Client: The target is the PRC barrel domain of ribosome maturation factor RimM from Nostoc sp.

Target sequence: GEDEYHVVDLIGMEVFLQASGDLVGAVVDVIPAGNDLLEVSLHEPVTSDKKPKTVLIPFVKAIAPVVDLQTRRIEITPPPGL

Starting antibody Fv: VH: QVQLQESGPGLVKPSETLSLTCTVSGFSMSLYALHWVRQAPGKGLEWLGVIYVGIGTVYNTPFTSRLTISVDTSKNQFSLKLSSVTAADTAVYYCARSERQALDHWGQGTLVTVSS VL: EIVLTQSPDFQSVTPKEKVTITCRASQSVRTNLHWYQQKPDQSPKLLIKHATTLQSGIPSRFSGSGSGTDFTLTINSLEAEDAATYYCQQGYALPSTFGQGTKLEIK

Here is the predicted structure of the unmutated complex.
């Protein structure tokens, strides 16, 4: 449907803050739960002491209102205090 | 109008923790990436890290073991803590926000001197 | 890390002349290259964003060009208040990086 996405299409899409356009990271997985969760790799420097960092972002229209498969871009607007 | 202002102690002893706060107004911190940048006397600009409020932080490689950036949304503040400081950490510290990765608004800067 | 190299490091210029400052990136930053002006004892001020877009409130004598790895800031008809240090910054990749700076002085 118009709101359904295949996981393989979402992998690698870049995630931006909707208001500022700032890049947050890229989707590395989609985790099924009650609502699907985007696992997003933050663009961070590699260190000898740390593994790559990911965060889980709920994949719902209130938080991720824009998914653009042509430009491979997701825009998020996290609620205050998230 | 968008404003950012740094505050904190101007003198820190070696091996201690440098702690600064940036107070913001005129925008919602959750909608913009928020940065710390420093400048050693007579030197260029050095990016320290970014916080995406409610999402996560990214630190420049030399600082990953010593730097913490955090936020208090109820006070419209985000903060920097840099542990185990040496004289090499003497610098003017700036907070800034970005829009599409351009640092469009900066605080006035605060000099922190690391000295015995 | 993406290294930005500015040229020249220092330039002494006559008022009303055209000034060109370059910034070269060690790998493509596409158009995610921004220019800042910093006067003594002041914070940096954004001049040009995304290689070519003039920031609101900045005089039209400032312009930017380039994409990929080679970028130029141009000041047409230099004015005395333009004496400052100029930095390029890339926002394409983290860590974000700055060029080493170009200091302009007025003869």
């Amino acid at each position: 449907g118009e709101d359904e996405y295949h996981v393989v299409d979402l992998i690698g899409m870049e995630v931006f803050l909707q208001a500022s356009g700032d890049l947050v990271g890229a989707v590395v997985d989609v985790i099924p739960a009650g609502n699907d969760l985007l696992e997003v790799s933050l663009h961070e420097p590699v260190t000898s002491d740390k593994k790559p960092k990911t965060v889980l972002i709920p994949f719902v229209k209130a938080i991720a209102p824009v998914v653009d498969l042509q430009t491979r871009r997701i825009e998020i607007t996290p609620p205050p205090g998230l | 109008q968008v404003q950012l202002q740094e505050s904190g102690p101007g003198l820190v002893k070696p091996s201690e923790t440098l702690s600064l706060t940036c107070t913001v107004s005129g925008f919602s911190m959750s909608l913009y990436a928020l940065h710390w940048v420093r400048q050693a006397p007579g030197k260029g600009l050095e990016w320290l890290g970014v916080i995406y409020v409610g999402i996560g932080t990214v630190y420049n490689t030399p600082f990953t073991s010593r730097l913490t950036i955090s936020v208090d949304t109820s006070k419209n503040q985000f903060s920097l803590k840099l542990s185990s400081v040496t004289a090499a950490d003497t610098a003017v510290y700036y907070c800034a926000r970005s829009e599409r990765q351009a640092l469009d608004h900066w605080g006035q800067g605060t000099l922190v001197t690391v000295s015995s | 890390e993406i290294v930005l190299t500015q040229s020249p490091d220092f330039q002494s210029v006559t008022p009303k002349e055209k000034v060109t400052i370059t910034c070269r990136a060690s790998q493509s930053v596409r158009t995610n290259l921004h220019w800042y002006q910093q006067k003594p004892d002041q914070s940096p001020k954004l001049l040009i964003k995304h290689a070519t877009t003039l920031q609101s409130g900045i005089p039209s004598r400032f312009s930017g060009s380039g994409s990929g790895t080679d970028f130029t800031l141009t000041i047409n008809s230099l004015e005395a208040e333009d004496a400052a240090t100029y930095y390029c910054q890339q926002g394409y990749a983290l860590p974000s990086t700055f060029g080493q700076g170009t200091k302009l002085e007025i003869k």

Consultant: Every structure and binding outcome discussed here comes from computation, with no experimental measurement behind it.

Client: Numbering each chain sequentially, the first mutant has heavy Y32H and T57P. Y32 rests against target S20, and T57 hydrogen-bonds to target K53 through both backbone and side chain. Would you predict a stronger or weaker binder?

Consultant: Far weaker, so the starting sequence remains the working design. The mutant has no reliable predicted placement. Proline lacks threonine's hydroxyl and backbone NH, which could break the link to K53, but either substitution may be responsible.

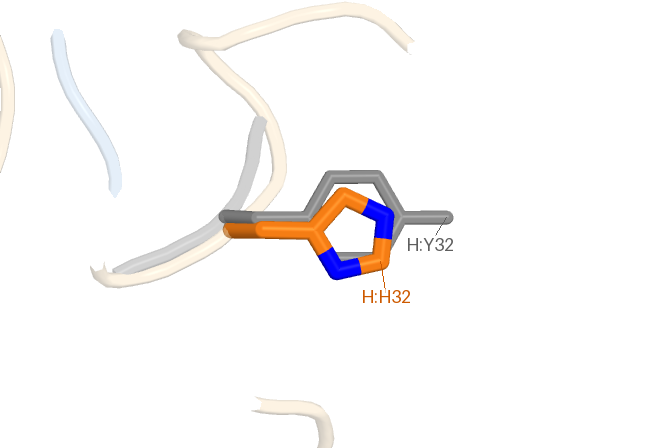
Heavy Y32H, with the old binder overlaid on the new pose; close-ups show old side chains gray, new ones orange and target residues blue, though none is near enough here. Dashes in these pictures mark polar contacts in a single prediction; only those that persist from model to model count as bonds in the text.

Client: What would you expect from heavy L31K with V58D? L31 touches target A19 and bonds to S20 through its backbone, while V58 lies against target L42 and E44.

Consultant: Expect weaker binding, so neither is kept. K31 preserves the old contacts, but D58 only grazes target L42, H43 and K53. A carboxylate probably fits poorly between hydrophobic L42 and acidic E44, although its effect is not isolated.

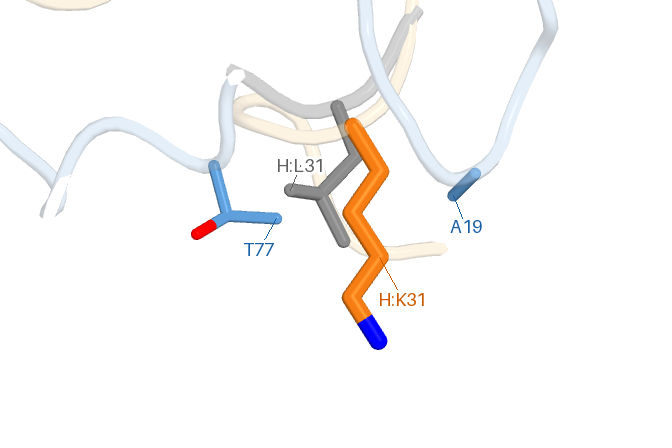
Heavy L31K with target A19 and T77.

Client: Light L94, in CDR-L3, sits against target H43. Would L94R be expected to raise or lower binding?

Consultant: Raise it greatly, by prediction, and this becomes the working design. R94 hydrogen-bonds to the backbone of target V24 and L42. In this setting, its long side chain plausibly helps by reaching carbonyl oxygens that leucine's cannot bond with.

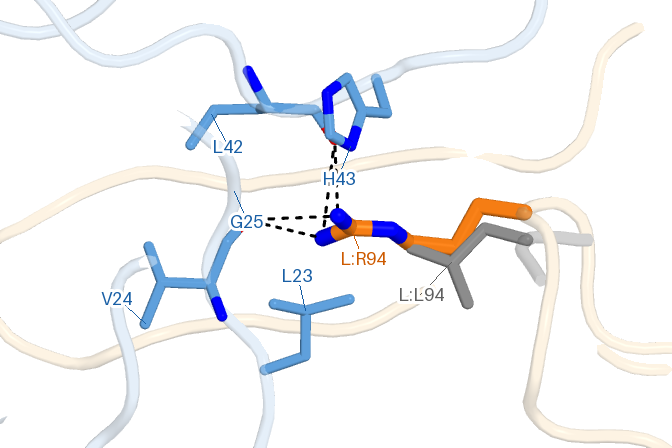
Light L94R with target L23, V24, G25, L42 and H43.

Client: Suppose heavy L31A comes with light R94L, changing the residue beside target A19 and S20 and the one bonded to V24 and L42. Stronger or weaker?

Consultant: Predicted weaker, so L31 and R94 stay. A31 still bonds to target S20 but no longer packs against A19, and L94 returns to target H43 without arginine's bonds. Losing those bonds is a likely cause, though the smaller alanine may contribute.

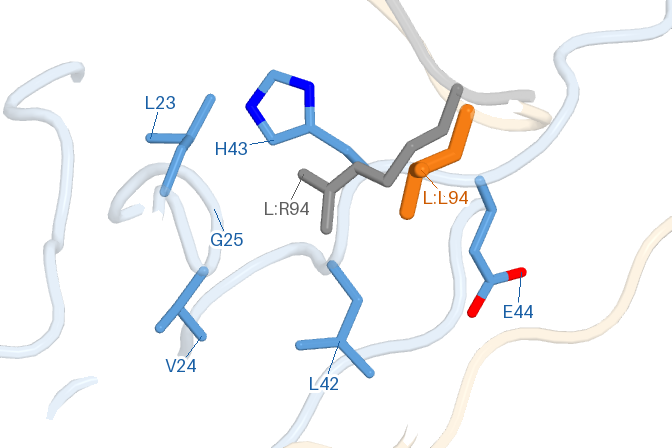
Light R94L with target L23 to G25 and L42 to E44.

Client: Heavy S28, in CDR-H1, has no consistent contact with the target. What would you expect from S28P?

Consultant: Expect roughly unchanged binding, and it is not adopted. Proline also stays clear of the target. Elsewhere, heavy L31 and A33 lose backbone bonds while some packing appears, including heavy Y52 on target L17, so the changes may cancel.

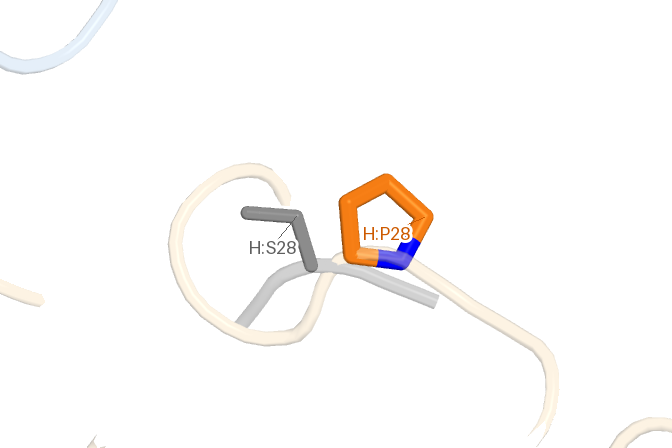
Heavy S28P, with no target residue near enough to draw.

Client: Heavy Q101, in CDR-H3, bonds through its backbone to target D22. Would Q101K raise or lower predicted binding?

Consultant: Lower it sharply, so Q101 stays. No dependable complex emerges, leaving no contacts to explain the drop. Lysine near an aspartate sounds attractive, but its length and charge may be hard to accommodate where the loop's backbone meets D22.

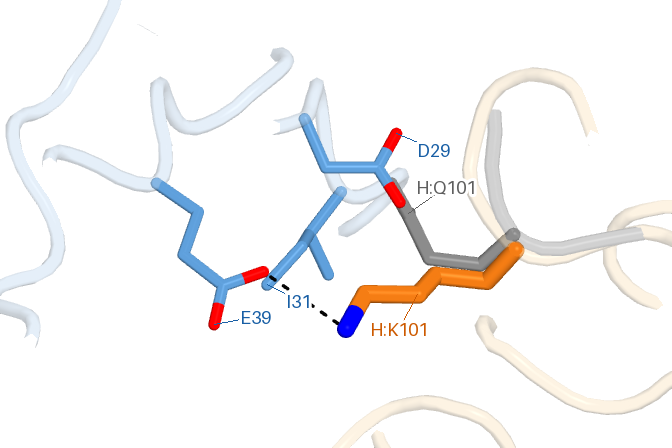
Heavy Q101K, with the old binder overlaid on the new pose, beside target D29, I31 and E39.

Client: Heavy A33, in CDR-H1, packs against target D22 and offers it a backbone hydrogen bond. Would you call A33K a stronger or weaker binder?

Consultant: Far weaker in the prediction, and it is dropped. The antibody's position on the target becomes uncertain. My inference is that a space suited to alanine's methyl group cannot hold lysine, whatever the charge attraction.

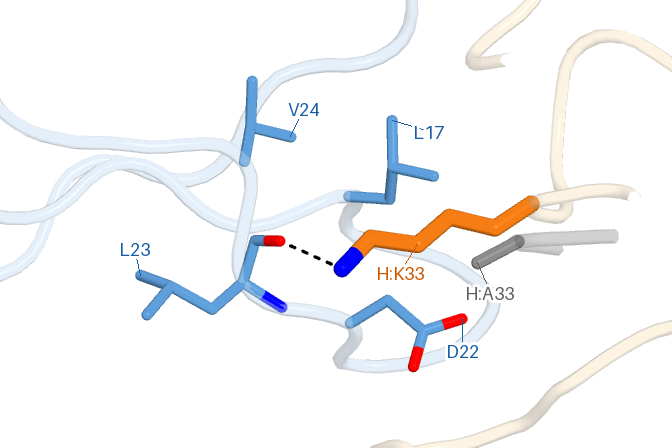
Heavy A33K with target L17, D22, L23 and V24.

Client: What would you expect from heavy L31K plus light R94Y? L31 contacts target A19 and S20, and R94 bonds to the backbone of target V24 and L42.

Consultant: Expect much weaker binding; neither is carried forward. There is no trustworthy pose to inspect. Tyrosine's rigid ring probably cannot reproduce arginine's bonding, but this pair alone cannot apportion the loss.

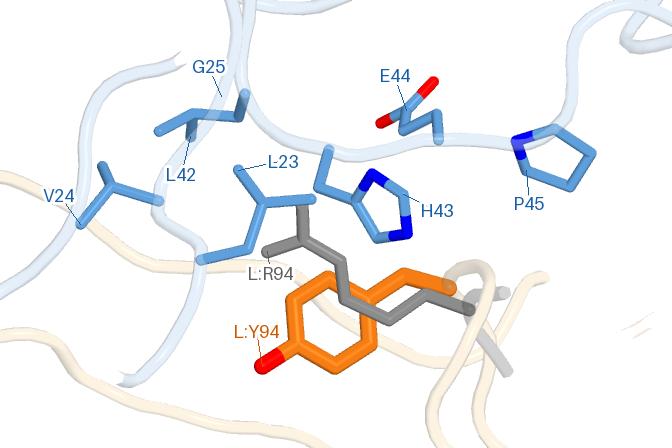
Light R94Y with target L23 to G25 and L42 to P45.

Client: Take heavy A33K with R100N. A33 sits against target D22, while R100 touches target G21 and uses its backbone to bond to S20 and D22. Would they raise or lower binding?

Consultant: Lower it greatly, the prediction says, so both are discarded. Again the placement is unresolved. A33K does this by itself, so we learn little about R100N.

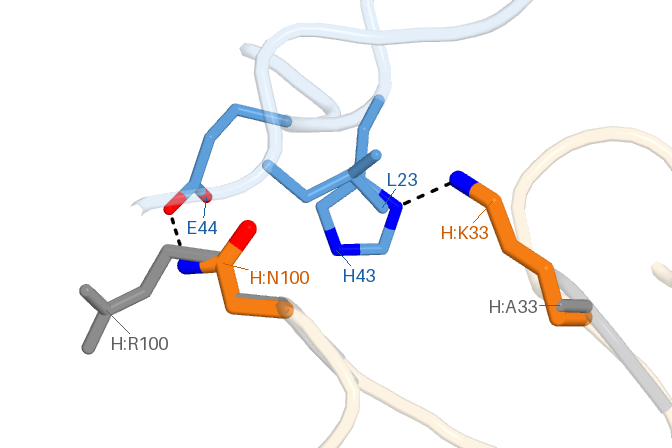
Heavy R100N and A33K, with the old binder overlaid on the new pose, beside target L23, H43 and E44.

Client: If light R94Y alone replaces the arginine bonded to target V24 and L42, is the result stronger or weaker?

Consultant: Predicted far weaker, and R94 stays. No convincing binding arrangement is found, so tyrosine is damaging even without heavy L31K. Since leucine here does allow a defined complex, the ring's bulk or shape probably matters beyond the missing hydrogen bonds.

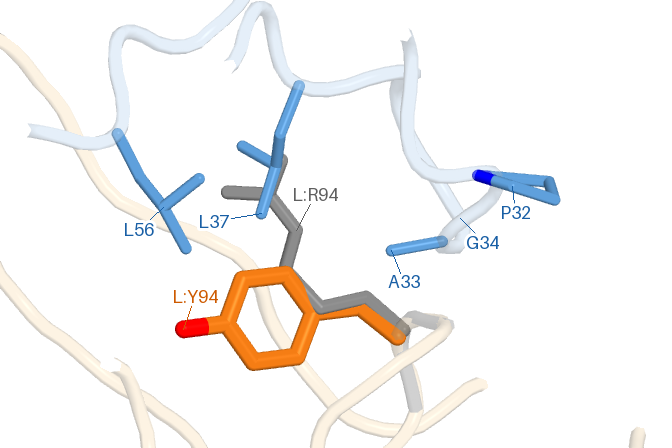
Light R94Y, with the old binder overlaid on the new pose, beside target P32, A33, G34, L37 and L56.

Client: Heavy S98, in CDR-H3, hydrogen-bonds to target D22. What would you expect from S98K?

Consultant: Expect far weaker binding, so serine is retained. K98 presses against D22 without a hydrogen bond or salt bridge, and heavy L31 and A33 lose their backbone bonds to target S20 and D22. A small hydroxyl seems to fit where a long, charged side chain crowds the site.

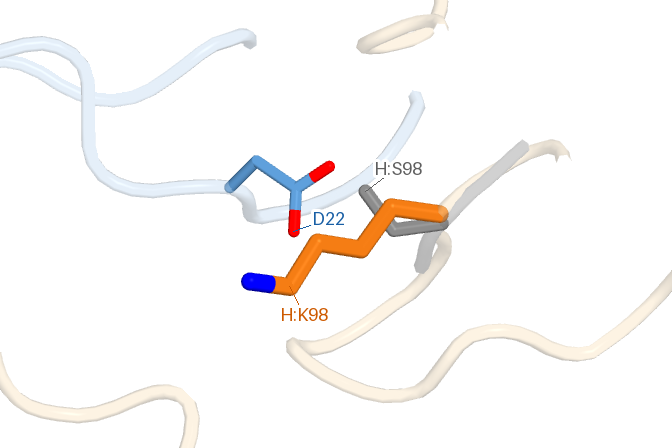
Heavy S98K with target D22.

Client: Back at heavy Q101, with its backbone bond to target D22, would Q101N be expected to raise or lower binding?

Consultant: Raise it slightly, by prediction, and it joins the working design. N101 keeps that bond, nestles against target D22 and L23, and hydrogen-bonds to the L23 backbone. The shorter amide may be better placed. The pose also shifts: heavy A33 leaves D22, while heavy L31, Y52 and I55 gain packing on target P78, L17 and I57, respectively.

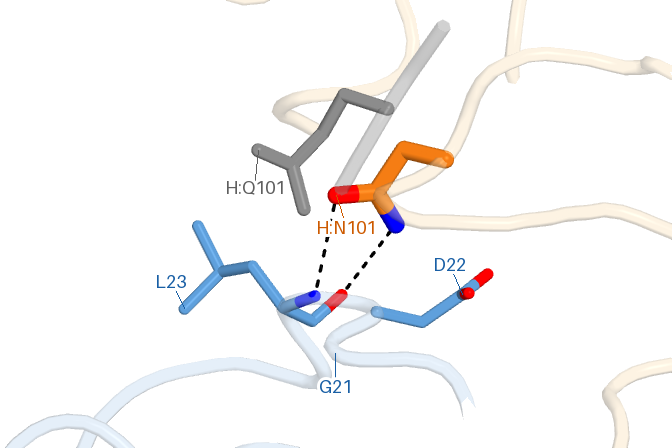
Heavy Q101N with target G21, D22 and L23.

Client: Heavy G54, in CDR-H2, just brushes target P79 and L82, and light R30, in CDR-L1, forms a salt bridge with target E14. With heavy G54W and light R30N, is the binder stronger or weaker?

Consultant: Slightly stronger as modelled, and both enter the working design. W54 spreads over target I63, I76, T77, P78 and P79, while N30 makes no lasting contact. Covering that largely hydrophobic patch may outweigh the lost salt bridge, but neither substitution can be credited separately.

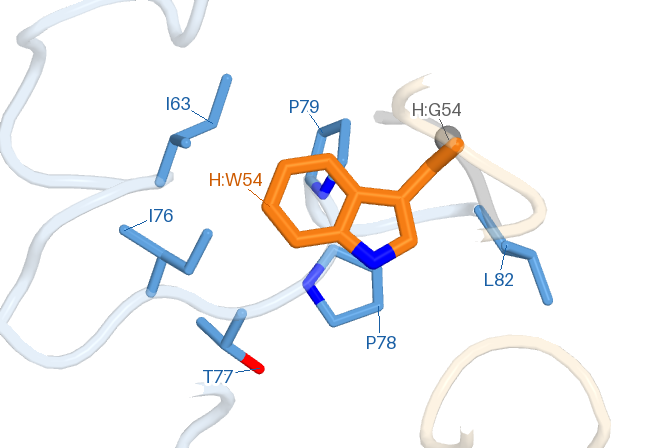
Heavy G54W with target I63, I76 to P79 and L82.

Client: Heavy S30, in CDR-H1, now rests on target P78 and L82. What would you expect from S30R?

Consultant: Expect about the same binding, so S30 stays. Arginine touches L82 and bonds to the backbone of target P79 and L82, but heavy W54 loses contact with P79. The new bonds may merely offset lost packing.

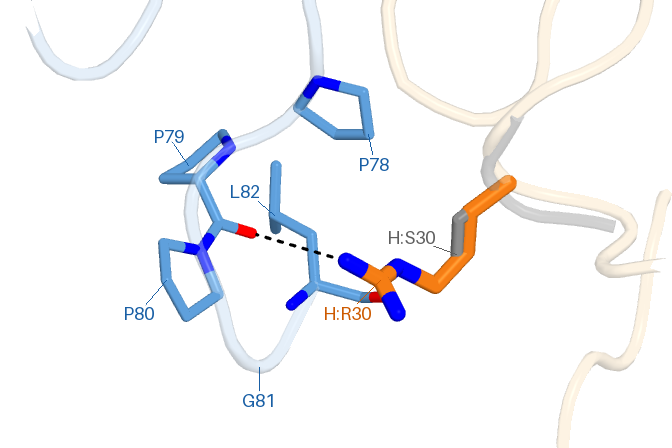
Heavy S30R with target P78 through L82.

Client: Light R94 now bonds to the backbone of target L23, V24 and L42, and packs against the latter pair. Relative to this working design, would R94L raise or lower binding?

Consultant: Neither; predicted binding is comparable, and R94 stays. L94 leans on target L42 and forms a backbone-to-backbone bond with H43, while light Q27 and A93 gain contacts with target V46 and E44. These may compensate, suggesting that arginine's earlier advantage depends on the surrounding sequence and pose.

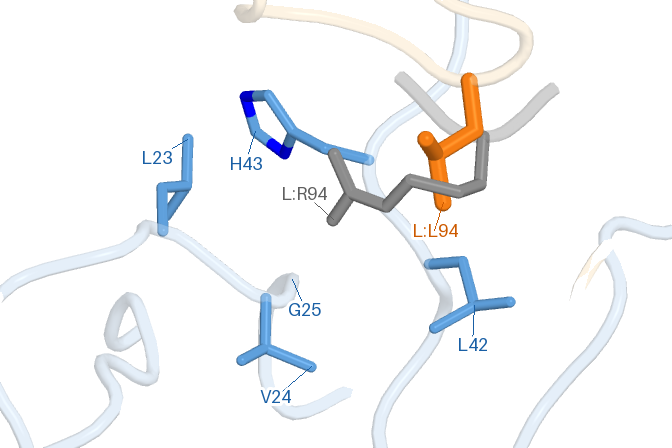
Light R94L with target L23, V24, G25, L42 and H43.

Client: Light N32, in CDR-L1, has only glancing contact with target L23. Would you call N32I stronger or weaker?

Consultant: Weaker by prediction, so it is set aside. Isoleucine hardly reaches L23 either, apparently adding hydrophobic surface with little to cover. Packing elsewhere is both gained and lost, and the contacts do not clearly explain the decline.

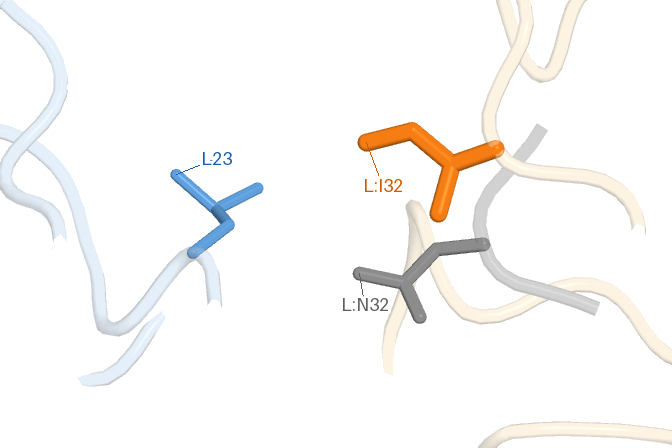
Light N32I with target L23.

Client: What would you expect from heavy S30M, replacing the serine against target P78 and L82?

Consultant: Expect essentially unchanged binding, and serine remains. Methionine touches the same residues, with some rearrangement of contacts elsewhere. Serine, arginine and methionine all fare similarly, which suggests a tolerant position.

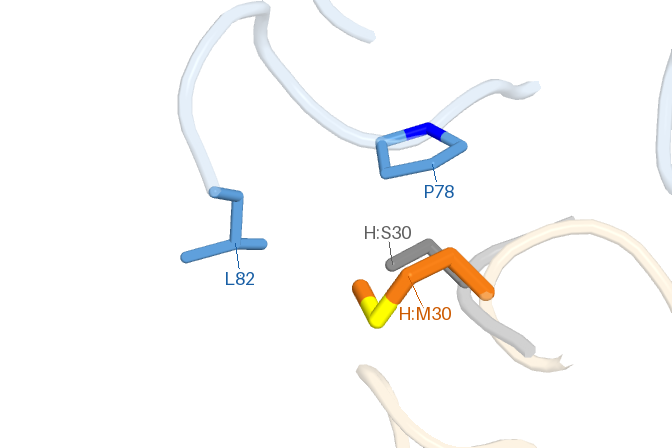
Heavy S30M with target P78 and L82.

Client: Heavy R100 lies against target G21, and its backbone bonds to S20 and D22. Would R100S be expected to raise or lower binding?

Consultant: Neither; the prediction hardly moves, and R100 is kept. Serine gives up the G21 contact but preserves the bonds, so this position probably contributes mainly through its backbone.

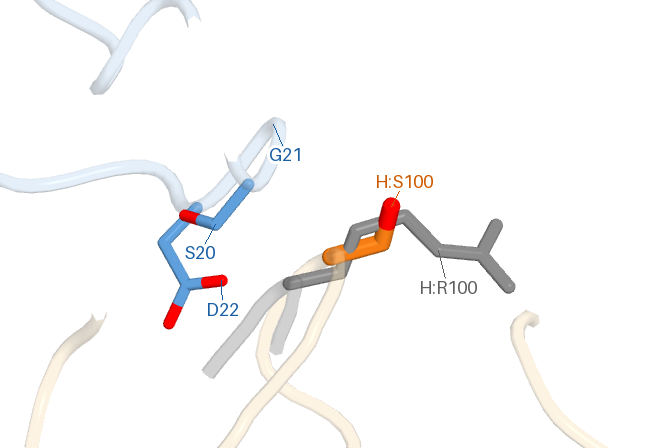
Heavy R100S with target S20, G21 and D22.

Client: Which design comes out best overall?

Consultant: The one carrying heavy G54W and Q101N with light R30N and L94R. It has a confidently modelled interface and is predicted to bind far better than the start.

Its sequence: VH: QVQLQESGPGLVKPSETLSLTCTVSGFSMSLYALHWVRQAPGKGLEWLGVIYVWIGTVYNTPFTSRLTISVDTSKNQFSLKLSSVTAADTAVYYCARSERNALDHWGQGTLVTVSS VL: EIVLTQSPDFQSVTPKEKVTITCRASQSVNTNLHWYQQKPDQSPKLLIKHATTLQSGIPSRFSGSGSGTDFTLTINSLEAEDAATYYCQQGYARPSTFGQGTKLEIK

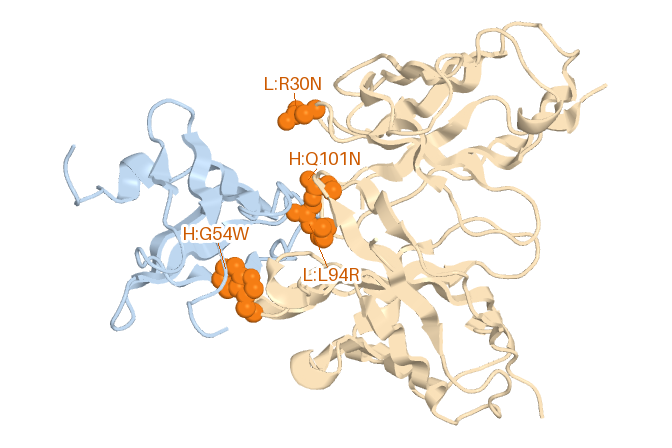
The whole final complex, with the target pale blue, the binder pale orange and side chains that differ from the start as orange spheres.

Client: What does this target want from a binder?

Consultant: Around the target loop from S20 to L23, the predictions favor compact side chains and hydrogen bonds: alanine at heavy 33, serine at heavy 98 and, by a slight margin, asparagine at heavy 101, supported by the backbone of heavy 100.

On the target's hydrophobic surfaces, the favored design places nonpolar or aromatic CDR-H2 residues: heavy Y52 on L17, I55 on V55 and I57, V58 on L42, and W54 across I63 and I76 to P79. The small gain with W54 is seen only alongside light R30N. At light 94, the predictions favor arginine reaching the target backbone near V24 and L42, although leucine does about as well in the final setting.

They disfavor lysine at heavy 33, 98 or 101, despite the nearby charge of target D22, as well as tyrosine at light 94 and isoleucine at light 32. Heavy T57P and V58D are also suspect, though each appears only with another substitution.